The target was an HxlR family transcriptional regulator from Actinomycetes, possibly a single domain of it. Its sequence: MLPEHLDPDALLWDLHRRIVPENLPAAPTLVEFRFPEHGPRPYYLLARRPDVTVCDEDGGHPVALRIEADLDALTRYWLGEVGWSHLLRADLITLTGPSTLRRAFPTWFSGYLLAAKSA

The starting design was a 78-residue helical minibinder: GIFKWFLEVYIEIYRIIARIALSADGKKSEKLKELLSEAPDYLKFLFKYAKKHGRSPEEVRKRVRRRARRAVKEILSQ

Predicted starting complex, target first:
Amino acid sequence: MLPEHLDPDALLWDLHRRIVPENLPAAPTLVEFRFPEHGPRPYYLLARRPDVTVCDEDGGHPVALRIEADLDALTRYWLGEVGWSHLLRADLITLTGPSTLRRAFPTWFSGYLLAAKSA
Amino acid sequence: GIFKWFLEVYIEIYRIIARIALSADGKKSEKLKELLSEAPDYLKFLFKYAKKHGRSPEEVRKRVRRRARRAVKEILSQ
Repeated sequence: MLPEHLDPDALLWDLHRRIVPENLPAAPTLVEFRFPEHGPRPYYLLARRPDVTVCDEDGGHPVALRIEADLDALTRYWLGEVGWSHLLRADLITLTGPSTLRRAFPTWFSGYLLAAKSA
Repeated sequence: GIFKWFLEVYIEIYRIIARIALSADGKKSEKLKELLSEAPDYLKFLFKYAKKHGRSPEEVRKRVRRRARRAVKEILSQ
């Protein structure tokens, strides 16, 4: 059973399955994603140690971190083809929120061993 | 079809890793087993991306082969 196509839900579901629980915030932290090339609809992740939940709505939580991303670029990052710093420098991802959350966000997720870059 | 191709790619990963896992120490062997357990999910996601961008089966297979060998090398160097 192979997936039909790549979309934001597919990426976010994959991210939420590969978390580093000890790196997640203790208090509920809502992250809002937008993928401009995939329409105006926002996507939500609710982080609260030890879990991340994919949500359709904000659930009454204020948005703590807003992320605007190129879906293909973020996917390439997740597959190990480009680094996080590349996404930032090329303006392929933009994070709005407290600097501590912006820096912590990529550490919430554990990449695949097959995605590892050579030393 | 795509299902047969997916299975062939996974079998290639398994062959690369299984022989090495038999000879590796316990800690490295655990990491190699983790790599195998993750591979199906990685491949499913990779195939979604490849399908979207029209990448050929040969191009994807070559890339996965390289990545598997790199991951094994990294694990063994720890």

The site on the target combined a hydrophobic surface, including Leu6, Leu79 and Tyr112 to Ala115, with the charged residues Arg17, Arg18, Asp72, Arg76 and Glu81. The binder met it with its second and third helices.

All structures and outcomes here were computed, not measured, with each effect inferred by comparing predicted interfaces. Each step made several substitutions in the reference, the best design up to that point, so no single substitution could take the credit or blame.

## Step 1

F3E, E38D, K44E and H53N decreased predicted affinity. Binder Asp38 kept the salt bridge to target Arg18 but no longer packed against it. Binder Asn53 lost histidine's hydrogen bond to target Asp72, and neighboring Lys52 lost its salt bridge there, although Tyr49 gained a hydrogen bond. The shorter side chains probably reached their partners less well. Positions 3 and 44 made no steady contact.

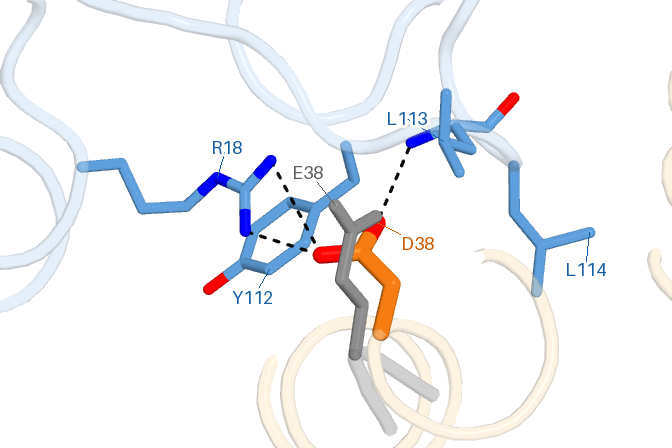
E38D near target Arg18, Tyr112 and Leu113, with the old side chain gray, the new one orange and the target blue. Each close-up shows one of several predicted models, with close polar atoms joined by dashes; the discussion ignores those that don't recur across predictions.

## Step 2

With D41E, R67Q and E74A, predicted affinity fell. Binder Arg67, in the third helix, had hydrogen-bonded to the backbone of target Gly80, Leu114, Ala115 and Ala116, whereas glutamine reached only Leu114. Arginine's long, branched donor group probably bridged these segments better. Binder Glu41 kept the salt bridge to target Arg17, and position 74 had been marginal.

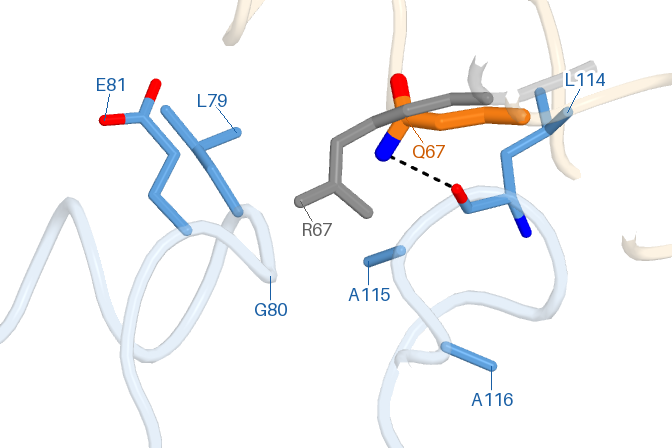
R67Q near target Gly80 and Leu114 to Ala116.

## Step 3

Y49W, R55N and R67L brought a large decrease in predicted affinity. No reliable pose emerged, so explanations in such cases were only inferences from the reference. Leucine could not supply binder Arg67's side-chain hydrogen bonds, Asn55 lacked the charge to pair with target Glu81, and tryptophan may have crowded target Thr75 and Arg76.

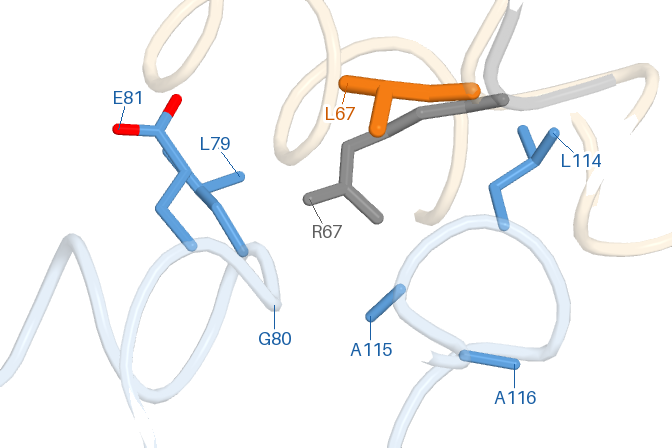
R67L laid onto the reference pose, near target Gly80 and Leu114 to Ala116.

## Step 4

After E34Y, F45I, K48R and R70P, predicted affinity dropped sharply and the binder's placement became uncertain. Binder Phe45 had rested against target Leu11, Trp78 and Leu79, where isoleucine, branched near the backbone, may have fitted poorly. Proline, lacking a backbone NH, could also have disrupted the third helix.

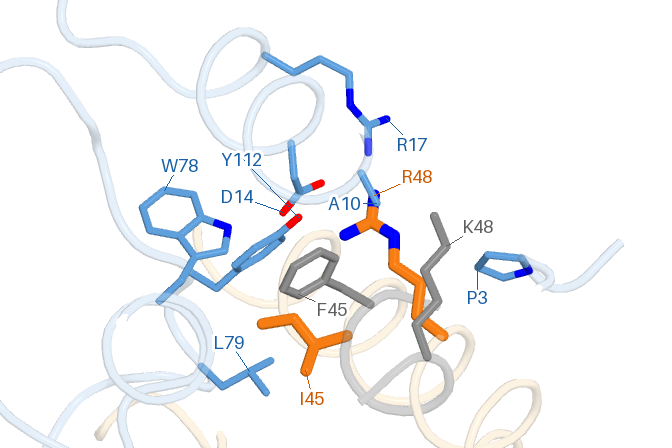
F45I and K48R laid onto the reference pose, near target Pro3, Trp78 and Leu79.

## Step 5

F6Y, E38V, Y42H and F45W greatly decreased predicted affinity, leaving no dependable pose. Valine removed the charge that binder Glu38 had offered target Arg18. Histidine was smaller and more polar than Tyr42, which had lain against target Leu79, Tyr112, Leu114 and Ala115, while tryptophan may have been too bulky at binder position 45.

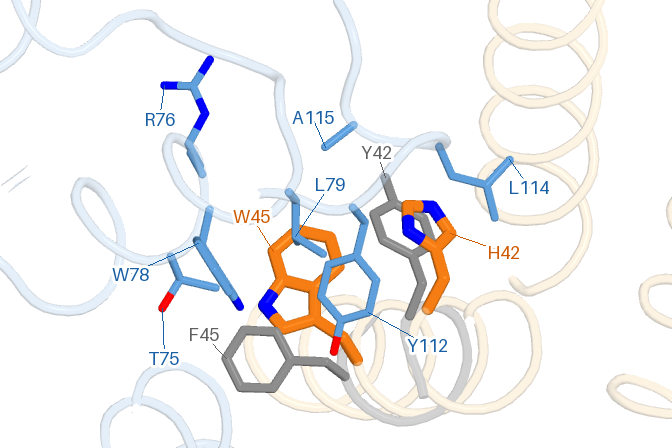
F45W and Y42H laid onto the reference pose, near target Trp78, Leu79 and Tyr112.

## Step 6

Predicted affinity fell steeply with E34L, A71P and E74K, and the complex could not be modelled confidently. Binder Glu34 had packed against target Leu113, while positions 71 and 74 had only grazed the target. Such light contacts explained little; a third helix distorted by proline was a plausible cause.

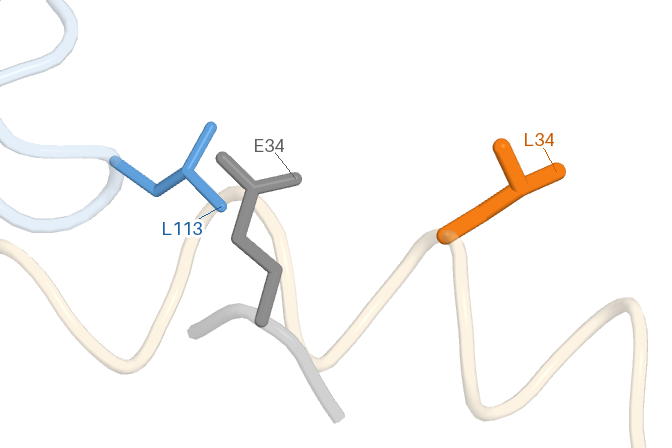
E34L laid onto the reference pose, beside target Leu113.

## Step 7

F6T, I13R and F45H produced a large drop in predicted affinity and an unresolved pose. Histidine brought polarity to the leucine-rich target surface under binder Phe45. Binder Phe6 and Ile13, in the first helix, had little or no target contact, so replacing them may instead have weakened the binder's own core.

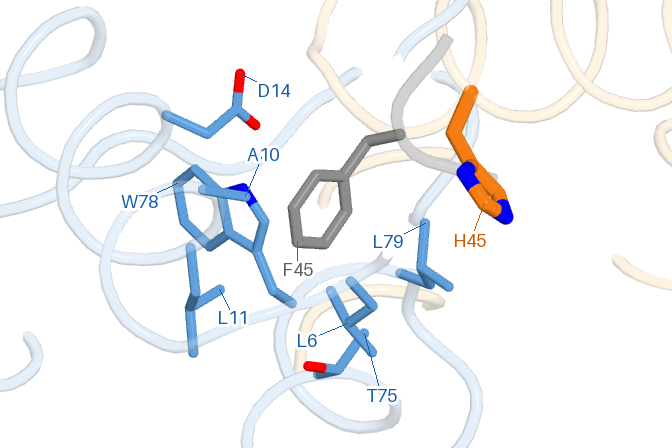
F45H laid onto the reference pose, near target Leu11, Trp78 and Leu79.

## Step 8

A39L, H53R and E74I strongly decreased predicted affinity, with no trustworthy pose. Binder His53 had hydrogen-bonded to target Asp72. Arginine could in principle pair with that acid, but may have been too long, or repelled by nearby target Arg76. The faint contacts at binder positions 39 and 74 offered no explanation.

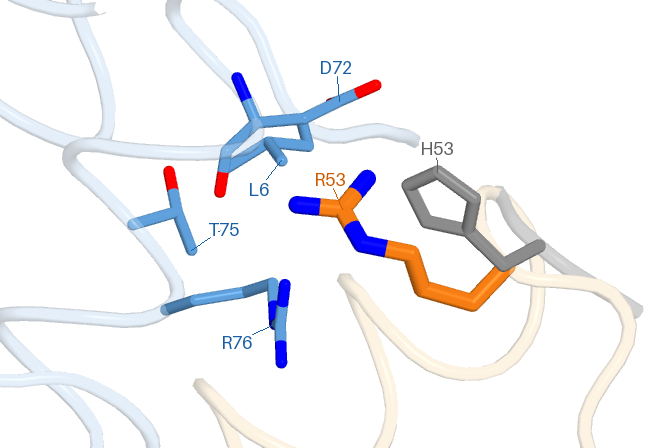
H53R laid onto the reference pose, near target Asp72 and Arg76.

## Step 9

K48L, R63K and E74N increased predicted affinity. Binder Lys48 had only brushed the target's N-terminal loop, whereas leucine packed against His5 and Leu6, probably burying more nonpolar surface. Binder Lys63 kept the salt bridge to target Glu81 and added packing. Binder Asn74 hydrogen-bonded to the backbone of target Lys117 and Ala119, and Arg55 no longer lay close to the like-charged target Arg76. This design became the reference.

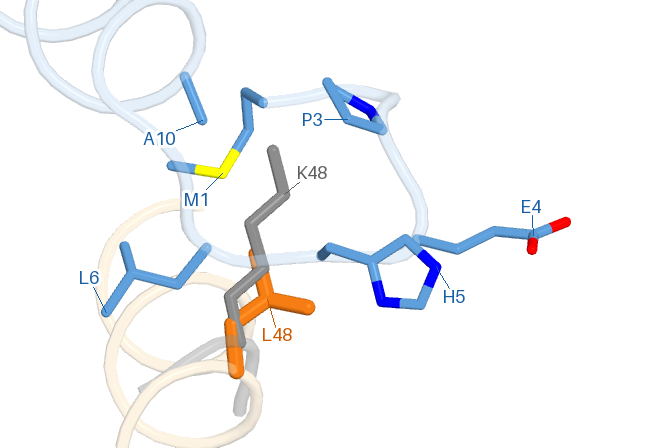
K48L beside target Pro3, His5 and Leu6.

## Step 10

L35Y, K44L and R70Q lowered predicted affinity considerably. Binder Leu44 gained contact with target Leu2, but Tyr35 kept only Leu113 of the Leu113 and Leu114 pair that leucine had covered. Binder Gln70 lost arginine's packing on target Lys117 and Ser118, and Asn74 lost its hydrogen bonds. A looser hold on the target's C-terminal tail probably outweighed the gain.

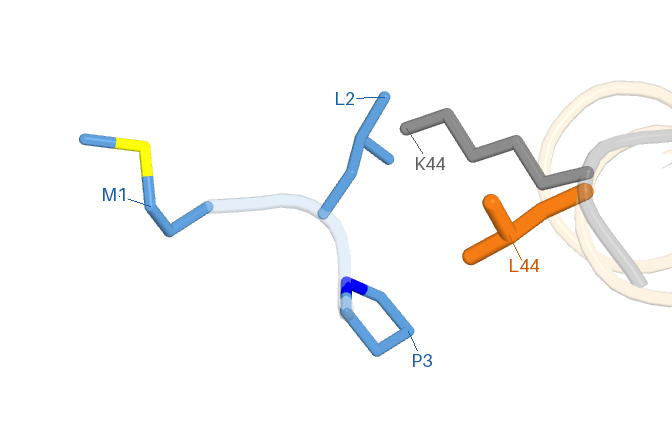
K44L beside target Met1, Leu2 and Pro3.

## Step 11

Predicted affinity decreased with Y42F, Y49E and A68I. Binder Phe42 preserved the packing but had no hydroxyl to bond with the backbone of target Leu79. Binder Glu49 kept only Leu79, losing target Asp72, Thr75 and Arg76, perhaps because it lacked a ring and shared Asp72's charge. New packing of binder Ile68 on target Leu114 apparently did not compensate.

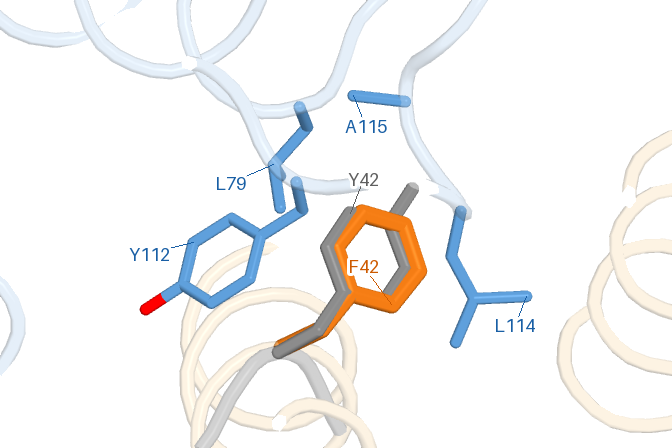
Y42F among target Leu79, Tyr112, Leu114 and Ala115.

## Step 12

Y42F, L48Y and A71K caused a large loss of predicted affinity and left the pose in doubt. Binder position 42 again lacked its hydroxyl. Tyrosine may have crowded the target's His5 and Leu6, and lysine put a long, charged side chain where binder Ala71 had sat against target Leu114.

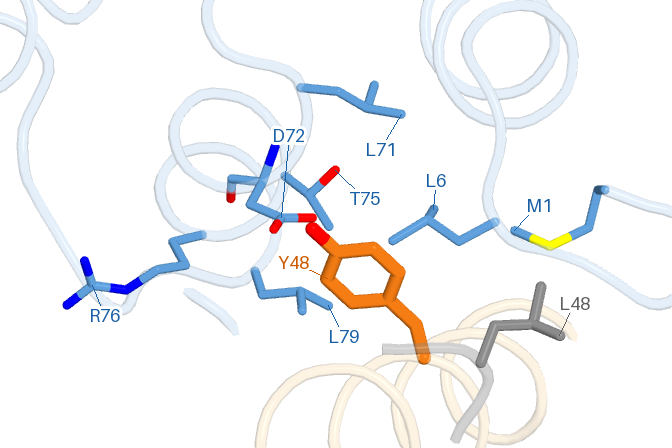
L48Y laid onto the reference pose, near target Met1, Leu6 and Asp72.

## Step 13

With V9I, L22E, F45L and Y49F, predicted affinity increased. Binder Leu45 touched only target Leu79, giving up Leu6, Ala10 and Leu11, while Phe49 kept tyrosine's contacts and added Leu6. Binder Arg67 gained a hydrogen bond to the backbone of target Ala116, though Asn74 lost its bond to Ala119. The smaller side chains may have let the helix seat better, but the contacts did not settle this. Positions 9 and 22 lay off the interface. All four substitutions were carried into the new reference.

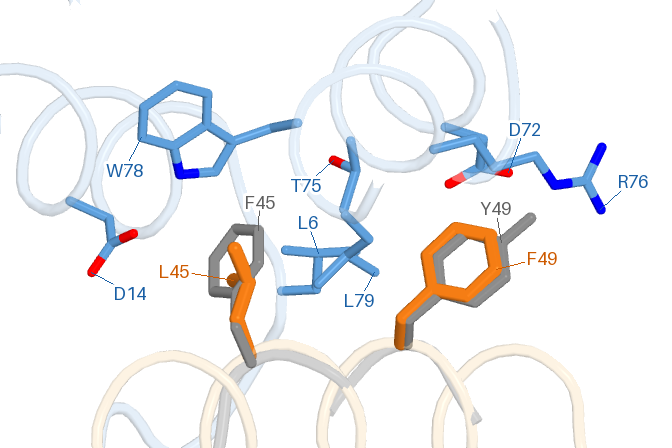
Y49F and F45L near target Leu6, Thr75, Arg76 and Leu79.

## Step 14

E38Q, A39L and K44F left predicted affinity essentially unchanged. Binder Gln38 lost the salt bridge to target Arg18 but kept its packing and its hydrogen bond to the Leu113 backbone, suggesting that charge was dispensable here. Binder Phe44 added contact with target Pro3, Leu39 stayed marginal, and Arg67 lost its bonds to target Ala115 and Ala116. Gains and losses may have cancelled, and the reference was retained.

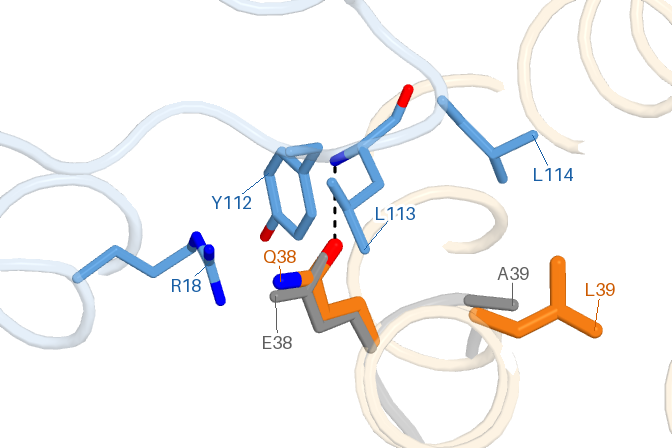
E38Q and A39L near target Arg18, Leu113 and Leu114.

## Step 15

E38A, F49Y, R67Q and A71D decreased predicted affinity sharply. The pose shifted. Binder Ala38 lost glutamate's packing and polar bonds, Tyr49 lost target Leu6 and Asp72, and Gln67 exchanged arginine's network for a backbone bond to target Gly111. Binder Asp71 moved onto target Tyr112 and Leu113, and Tyr42 lost its bond to Leu79. Removing several anchors together probably let the binder slide.

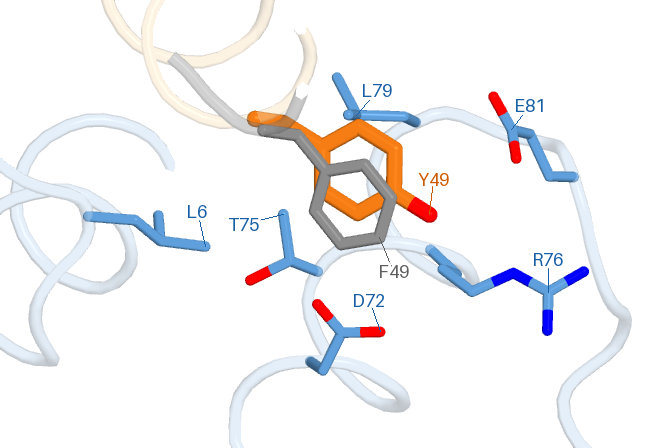
F49Y near target Thr75, Arg76 and Leu79.

## Step 16

A steep fall in predicted affinity followed Y42P, L45N and F49Y, with no credible pose. Proline removed binder Tyr42's ring and hydroxyl and likely bent the second helix, while asparagine placed a polar group against target Leu79. Tyrosine at 49 had been tolerated in earlier references, making it a weaker suspect.

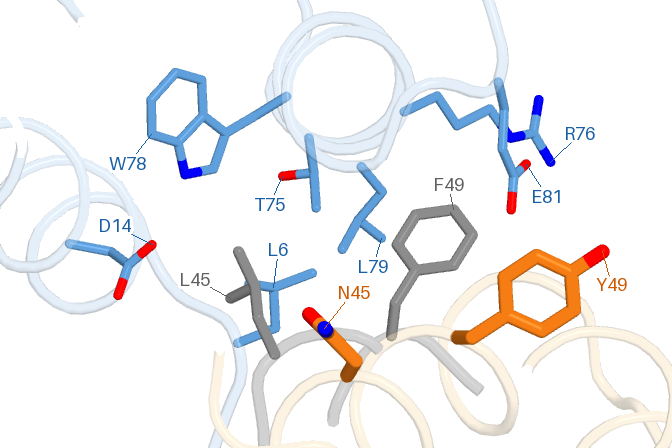
F49Y and L45N laid onto the reference pose, near target Arg76, Trp78 and Leu79.

## Step 17

A39W, L45S, K52Y and R67Q cut predicted affinity heavily, and the binding mode was uncertain. Tyrosine could not form binder Lys52's salt bridge to target Asp72, serine offered target Leu79 little nonpolar surface, and glutamine again shortened position 67. Tryptophan may also have been crowded near target Leu114.

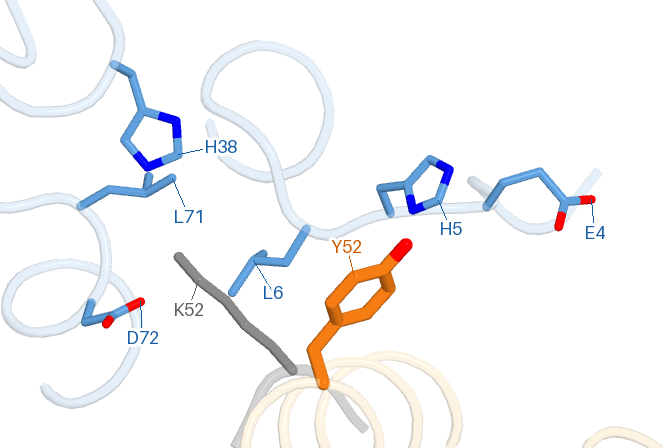
K52Y laid onto the reference pose, near target Leu6 and Asp72.

## Step 18

With K63F, R70Y and A71G, predicted affinity decreased greatly and no pose was well supported. All three altered the binder's third helix. Phenylalanine could not pair with target Glu81, tyrosine replaced the flexible arginine lying along target Lys117 and Ser118, and glycine removed the methyl group against target Leu114, possibly loosening the helix too.

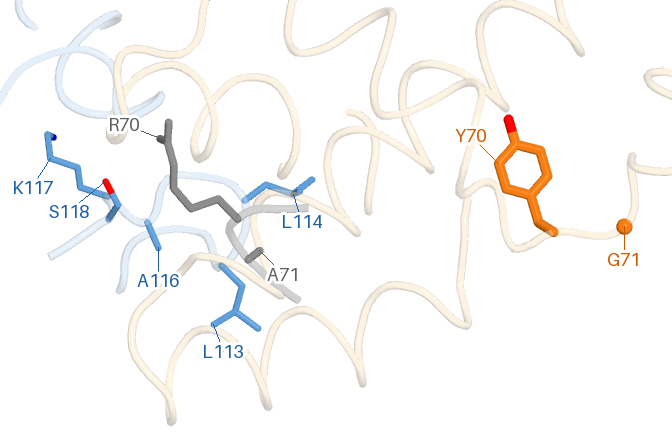
R70Y and A71G laid onto the reference pose, near target Leu114, Lys117 and Ser118.

## Step 19

L45E, R67E and R70L led to a large decrease in predicted affinity, without a reliable pose. Binder Glu45 would have placed a charge against target Leu79, and Glu67 could not donate hydrogen bonds to the target's backbone carbonyls. Binder Leu70 may have been too short to reach target Lys117 and Ser118.

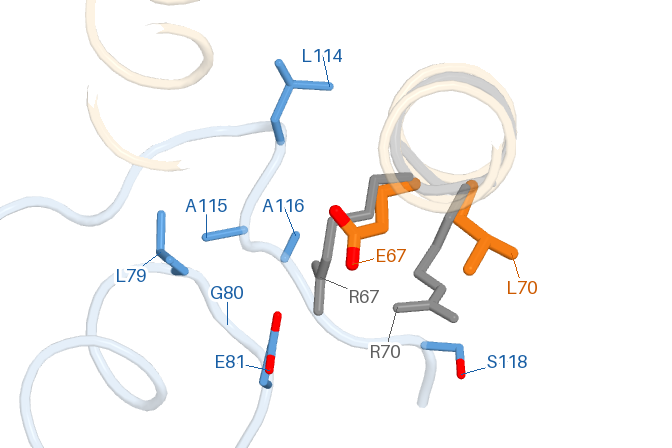
R67E and R70L laid onto the reference pose, near target Gly80, Ala116 and Ser118.

## What the predictions favored

The best design overall came from step 13 and carried V9I, L22E, F45L, K48L, Y49F, R63K and E74N. Its predicted affinity was far higher than the start's, and its interface was modelled with confidence. Its sequence: GIFKWFLEIYIEIYRIIARIAESADGKKSEKLKELLSEAPDYLKLLFLFAKKHGRSPEEVRKKVRRRARRAVKNILSQ

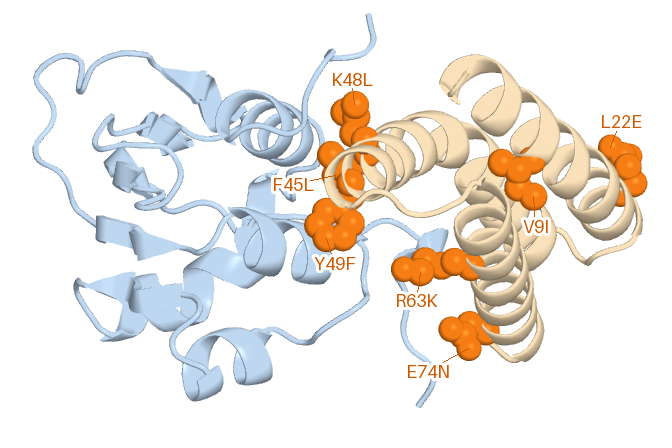
The final complex, with the target pale blue, the binder pale orange and the side chains differing from the start as orange spheres.

The predictions favored a nonpolar face on the binder's second helix: Tyr42, hydroxyl included, with Leu45, Leu46 and Phe49 around target Leu79, Leu35 against Leu113 and Leu114, and Leu48 against the N-terminal loop. Around it, they favored binder Asp41 at target Arg17, Lys52 and His53 at Asp72, and glutamate or possibly glutamine at 38 to reach Arg18 and the Leu113 backbone.

On the binder's third helix, they favored Lys63 at target Glu81, Arg67 bonding to the target backbone, Arg70 along the tail and a small Ala71 against Leu114. Every variant replacing Arg67, Arg70 or Ala71 fared worse, though always alongside other substitutions. With the same caution, the predictions argued against helical prolines, polar or oversized residues at binder position 45, and loss of the ring at 42 or 49.